# Swapping side chains on a nanobody against a RelE/ParE family toxin

The surface this nanobody covers is mostly helical, with exposed aromatic and aliphatic side chains lying among aspartates and arginines. It belongs to a bacterial RelE/ParE family toxin from a type II toxin-antitoxin system.

Target sequence: MTSRVRFEDEADAEYRAAARWYEGRRTGLALEFFDAVDAAVRQIVDLPRAGAKVPRLPTSLPVRRIPVKRFPYHVVYLEESAAIRVLALAHDRRKPGYWKSRLP

Starting nanobody: EVQLVESGGGLVKPGGSLRLSCAASGFTFTPRLMAWFRQAPGKEREFVSAILYNGIPVYADSVKGRFTISRDNAKNSLYLQMNSLRAEDTAVYYCAASEFYLGFSKLAYWGQGTLVTVSS

All interfaces here are predicted, and every change in binding is computed from them rather than measured. Numbering runs sequentially along each chain, not by an antibody scheme. Residues belong to the binder unless marked as the target's, and each variant is made from the incumbent, the best design so far.

1. Problem: P31 in CDR1 grazes target T2, while Y53 in CDR2 hydrogen-bonds to target D12 and rests against target D12 and Y15. Do P31E and Y53V together undermine what the starting design does well? Solution: Yes, predicted binding falls sharply, and no reliable pose emerges. Valine lacks tyrosine's ring and hydroxyl, a plausible cost, but either swap could be responsible.

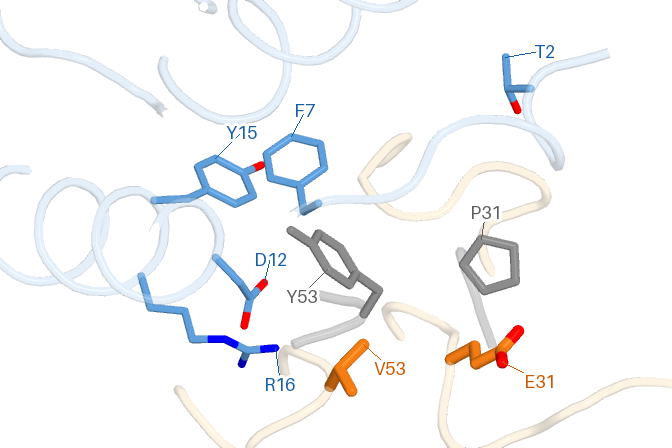
P31E and Y53V near target T2, D12 and Y15, with old side chains gray, new ones orange and target residues blue. Only one of the repeated predictions is pictured each time, with dashes for its possible hydrogen bonds; a bond that most other predictions lack is treated as absent in the text.

2. Problem: A50 in CDR2 just reaches target L31. After A50F, how well does the nanobody bind? Solution: Probably far less well, as the model cannot place it with confidence. The position may have too little room for a phenyl ring.

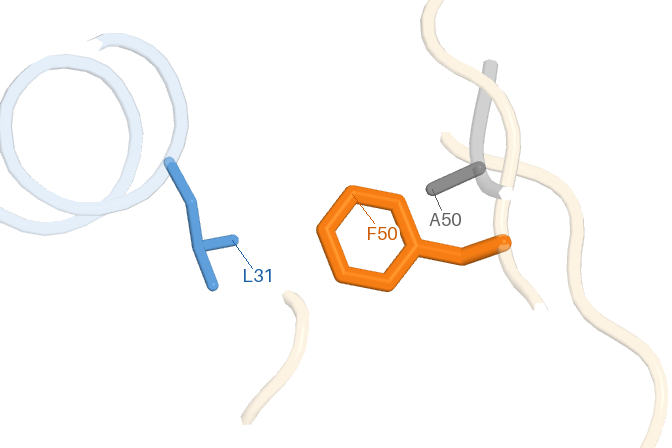
A50F beside target L31.

3. Problem: In CDR3, Y101 lies against target T2 and V5, and K106 has no lasting contact. Should the variant with Y101F and K106S bind worse than the incumbent? Solution: No, it is predicted to bind better, and it becomes the incumbent. F101 meets target T2, F7 and V41, while S106 brushes target D38. Elsewhere, N54 gains a hydrogen bond to target D12, and D61 settles against target T27. Shedding the hydroxyl may suit the ring's nonpolar neighbors, though neither swap is tested alone.

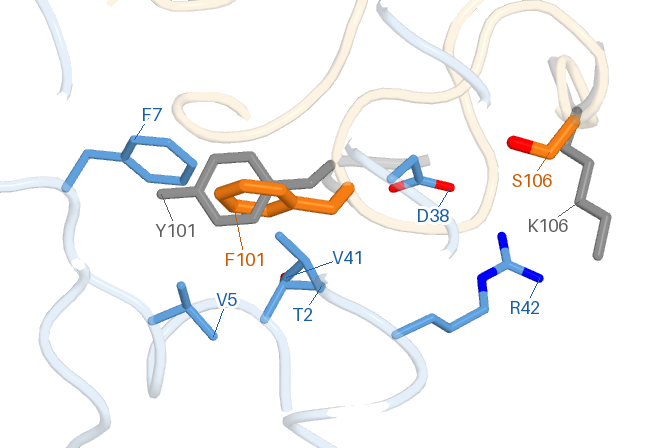
Y101F and K106S with target T2, V5, F7, D38 and V41.

4. Problem: Y53 engages target D12 and Y15, and I56, also in CDR2, leans on target R16. Y53T with I56V: keep or toss? Solution: Toss; predicted binding is much worse, and the pose is uncertain. Both side chains shrink, and threonine probably cannot span tyrosine's contacts, but this pair alone cannot assign the blame.

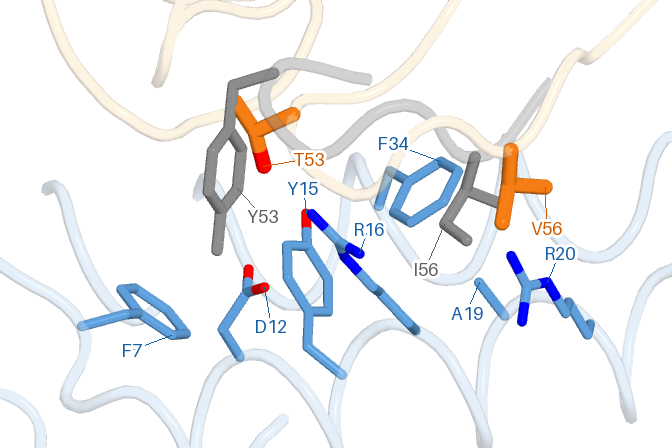
Y53T and I56V with target D12, Y15, R16 and R20.

5. Problem: G55 in CDR2 makes only glancing contact with target R16. Is G55L a gain-of-affinity swap? Solution: No, computed affinity is about unchanged, so the incumbent keeps its glycine. L55 finds no steady partner. N54 loses its backbone hydrogen bond to target R16, while F100 gains contact with target V41. The leucine probably adds no useful surface, and the other shifts may cancel.

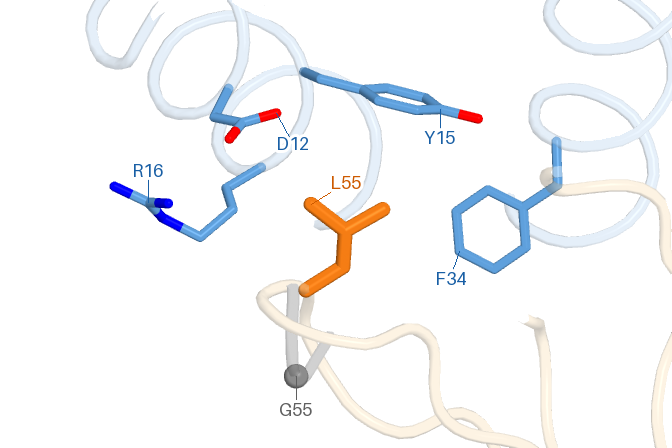
G55L near target D12, Y15 and R16.

6. Problem: F29 in CDR1 has no consistent target contact, while F104 in CDR3 sits against target L31 and makes a backbone hydrogen bond to target D35. Is the variant with F29G and F104Y a downgrade? Solution: Yes, a large predicted one, with no dependable pose. Glycine may deprive CDR1 of internal support, or the added hydroxyl may fit poorly beside target L31. The two effects cannot be separated.

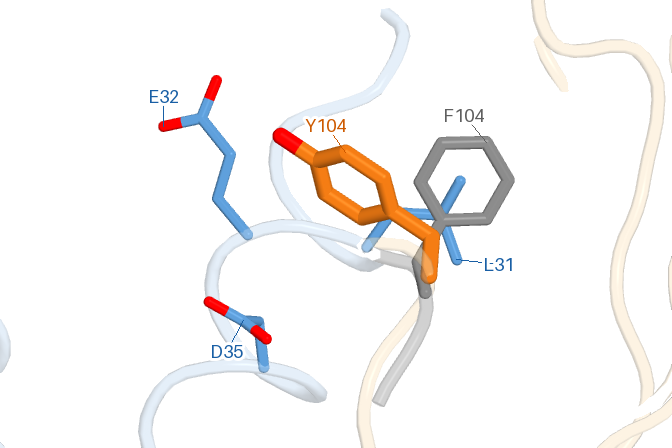
F104Y with target L31, E32 and D35.

7. Problem: L52 in CDR2 nestles against target Y15 and F34. Does L52K undermine the incumbent's hold? Solution: Yes, modelled binding is worse. K52 keeps contact with target F34 and forms a salt bridge to target D38, but neither it nor Y53 now rests on target Y15. Other contacts shift both ways. The salt bridge apparently fails to repay the disturbed packing on this aromatic patch.

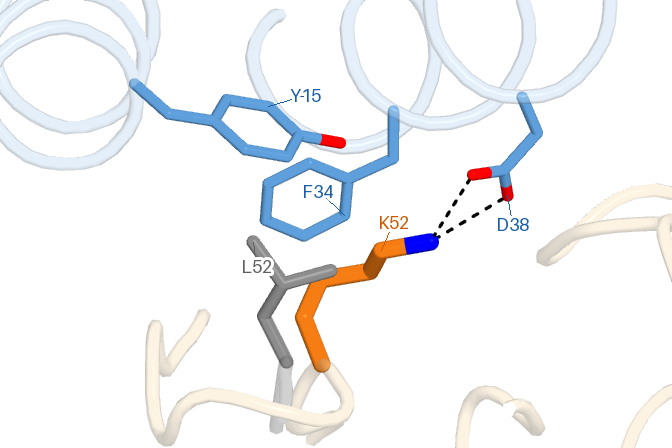
L52K with target Y15, F34 and D38.

8. Problem: F101 contacts target T2, F7 and V41. After F101N, how well does the nanobody bind? Solution: Far less well, by prediction, and without a settled pose. A small polar amide is probably a poor substitute for a ring on this largely hydrophobic surface.

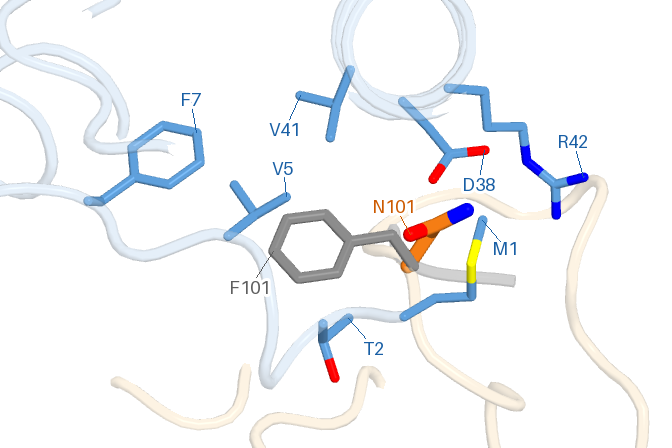
F101N with target T2, V5, F7 and V41.

9. Problem: G103 in CDR3 skims target D35 and D38. Should the G103L variant bind worse than the incumbent? Solution: Yes, it is expected to bind far worse, and its placement is unclear. The backbone runs close to the target helix here, so leucine may crowd it or prevent a bend that glycine allows.

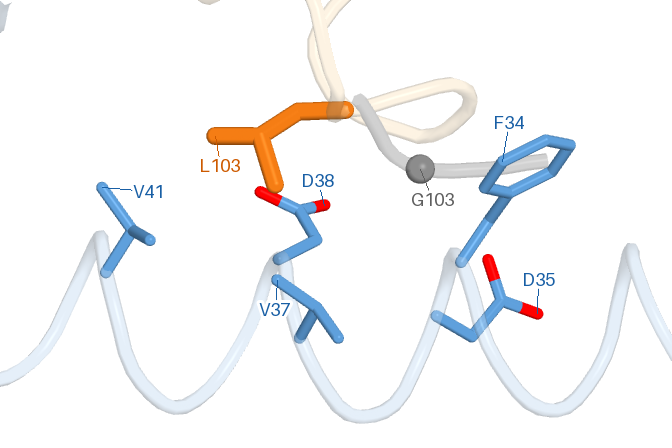
G103L with target F34, D35 and D38.

10. Problem: I56 rests on target R16. I56Q: keep or toss, binding-wise? Solution: Toss; computed binding drops steeply, leaving no trustworthy pose. Arginine has a nonpolar stalk beneath its charged tip, and a branched hydrocarbon may fit against it better than flexible, polar glutamine.

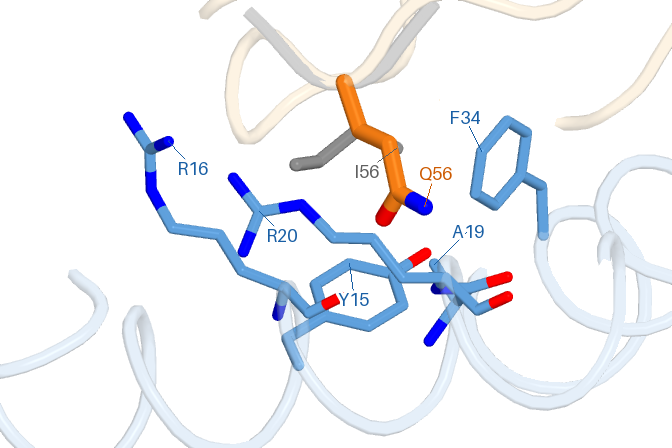
I56Q laid onto the incumbent's pose, near target R16, A19 and R20.

11. Problem: L102 in CDR3 touches target Y15 and D38, with a backbone hydrogen bond to the latter. Does L102K gain affinity? Solution: No, predicted affinity is greatly reduced, and no convincing complex forms. Despite the nearby aspartate, lysine may be too long, or its charge too costly to bury.

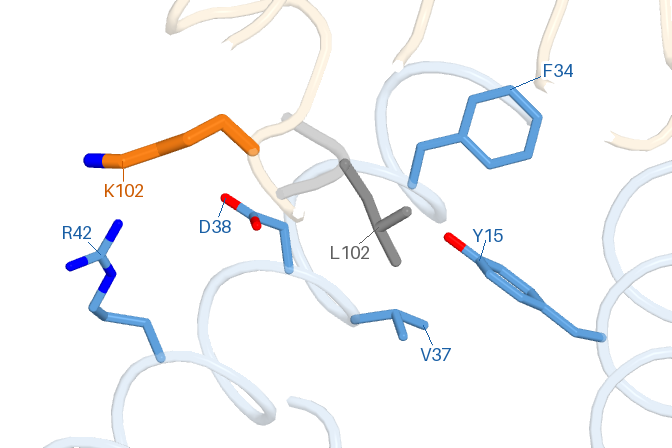
L102K with target Y15, F34, D38 and R42.

12. Problem: I56V, this time alone, trims a carbon from the isoleucine lying on target R16. Should it be considered a downgrade? Solution: No, it is a predicted upgrade and the new incumbent. V56 contacts target R16 and R20, and L102 picks up target F7. Valine keeps the branched, nonpolar character and may seat more easily. This also points to Y53T as the likelier liability in variant 4.

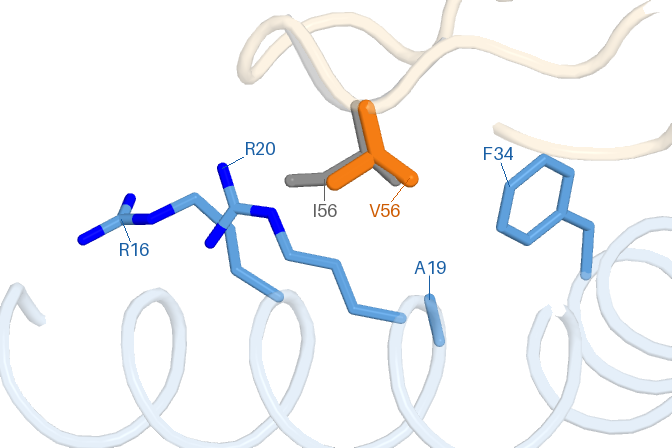
I56V with target R16, A19, R20 and F34.

13. Problem: S105 in CDR3 hydrogen-bonds to target D35 through both backbone and side chain. Does S105D undermine what the incumbent does well? Solution: Yes, modelled binding is far weaker, with no clear pose. Aspartate replaces a hydrogen-bond donor with a negative charge that probably repels target D35.

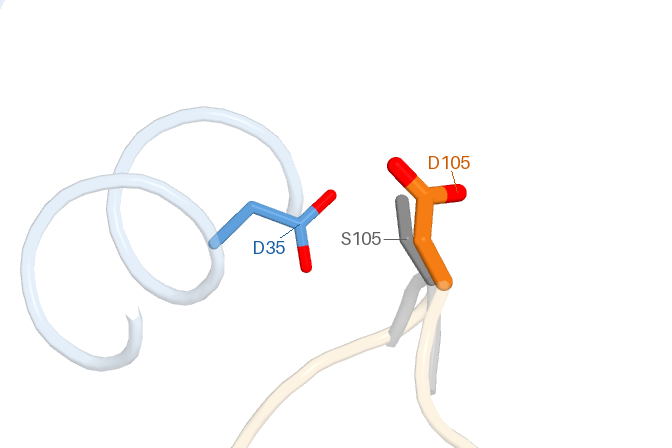
S105D beside target D35.

14. Problem: F100 in CDR3 covers target T2, V41, R42 and V45, while S105 bonds to target D35. After F100S and S105K, how well does the nanobody bind? Solution: Much less well, the model predicts. S100 hydrogen-bonds to target D38 but gives up the ring's packing. K105 keeps the backbone bond to target D35 and lies against it, without serine's side-chain bond. Either loss could explain the decline.

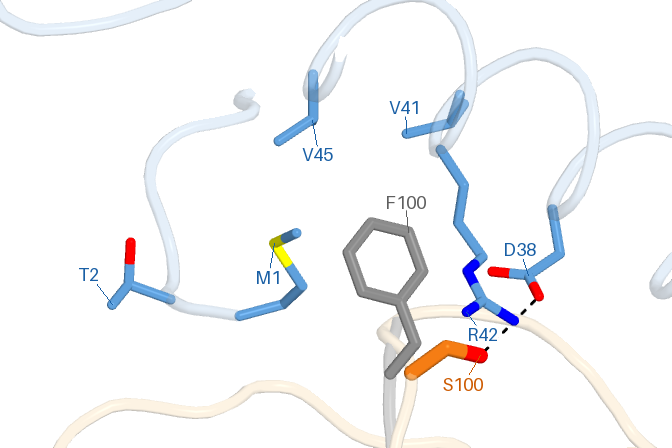
F100S with target T2, D38, V41, R42 and V45.

15. Problem: L102 now lies against target F7, Y15 and D38, and its backbone bonds to that aspartate. Should the L102S variant bind worse than the incumbent? Solution: No, it is predicted to bind far better and takes over as incumbent. S102 fits against target Y15 and F34, hydrogen-bonding to the former and to the backbone of the latter, and keeps its bond to target D38. F101 gains contact with target Y15 and a backbone bond to target D38, though F100 leaves target T2. The small hydroxyl side chain seems to satisfy polar groups that leucine cannot, while letting the loop settle closer.

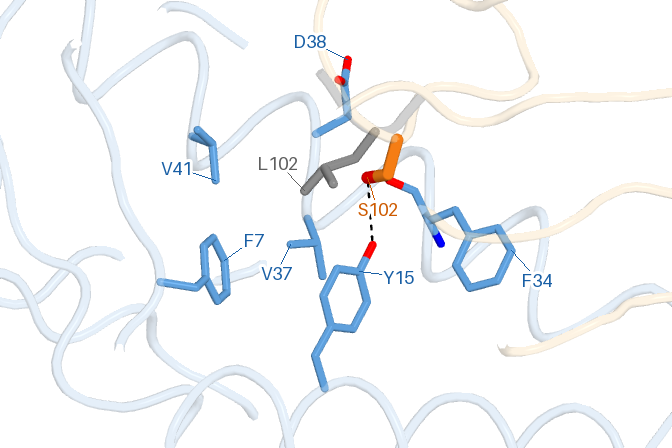
L102S with target F7, Y15, F34 and D38.

16. Problem: L52 sits on target Y15 and F34, and A108 in CDR3 has no regular target contact. L52T with A108D: keep or toss? Solution: Toss; expected binding is far poorer, and the pose is unresolved. Threonine may cover the aromatic patch poorly, consistent with the setback for L52K, but the new aspartate could also disturb CDR3.

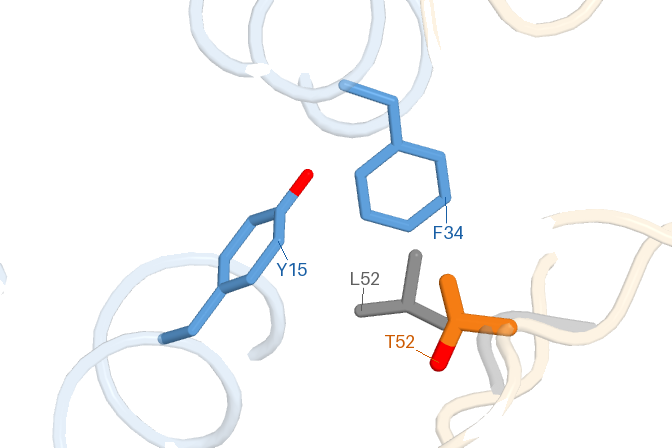
L52T laid onto the incumbent's pose, beside target Y15 and F34.

17. Problem: F100 now contacts target M1, V41, R42 and V45, and shares a backbone-to-backbone hydrogen bond with that methionine. Is F100L a gain-of-affinity swap? Solution: No, computed affinity falls heavily. L100 merely grazes target T2. Although V56 gains contact with target F34, E99 loses its salt bridge to target R42, N54 its hydrogen bond to target D12, and F101 its contact with target Y15. Hydrophobicity alone seems insufficient here, and the broad ring may help position the wider interface.

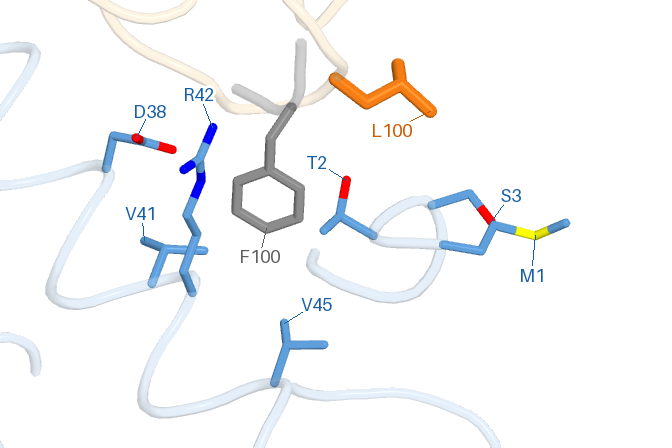
F100L with target M1, T2, V41, R42 and V45.

The best design overall is variant 15, which carries I56V, Y101F, L102S and K106S. It is predicted to bind far better than the start, and its interface is modelled with confidence.

Final sequence: EVQLVESGGGLVKPGGSLRLSCAASGFTFTPRLMAWFRQAPGKEREFVSAILYNGVPVYADSVKGRFTISRDNAKNSLYLQMNSLRAEDTAVYYCAASEFFSGFSSLAYWGQGTLVTVSS

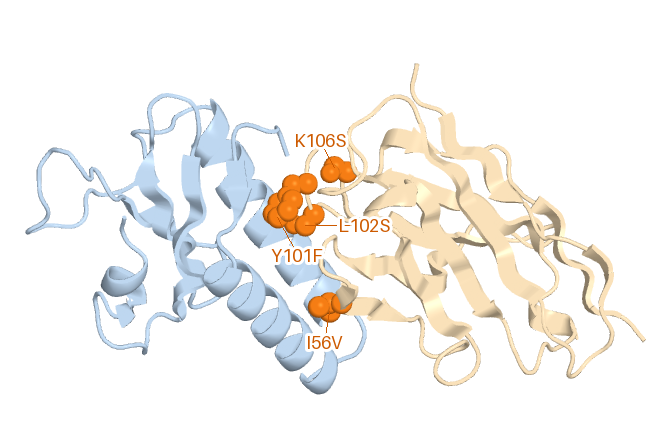
The final complex, with the target pale blue, the binder pale orange and side chains that differ from the start as orange spheres.

For this target, the predictions favor a CDR3 that combines rings with small residues. Phenylalanines at 100 and 101 cover the patch around target M1, F7, V41 and V45. Serine at 102, glycine at 103 and serine at 105 suit a close, hydrogen-bonded approach to target Y15, D35 and D38, while F104 rests on target L31. In CDR2, they favor leucine at 52 against target Y15 and F34, tyrosine at 53 reaching target D12, and compact, nonpolar valine at 56 against target R16 and R20.

They disfavor bulk at 50 or 103, lysine at 52 or 102, polar amides at 56 or 101, negative charge at 105, and loss of the ring at 100. Although the target displays many charges, close fit and well-placed neutral hydrogen bonds fare better in these predictions than added charge.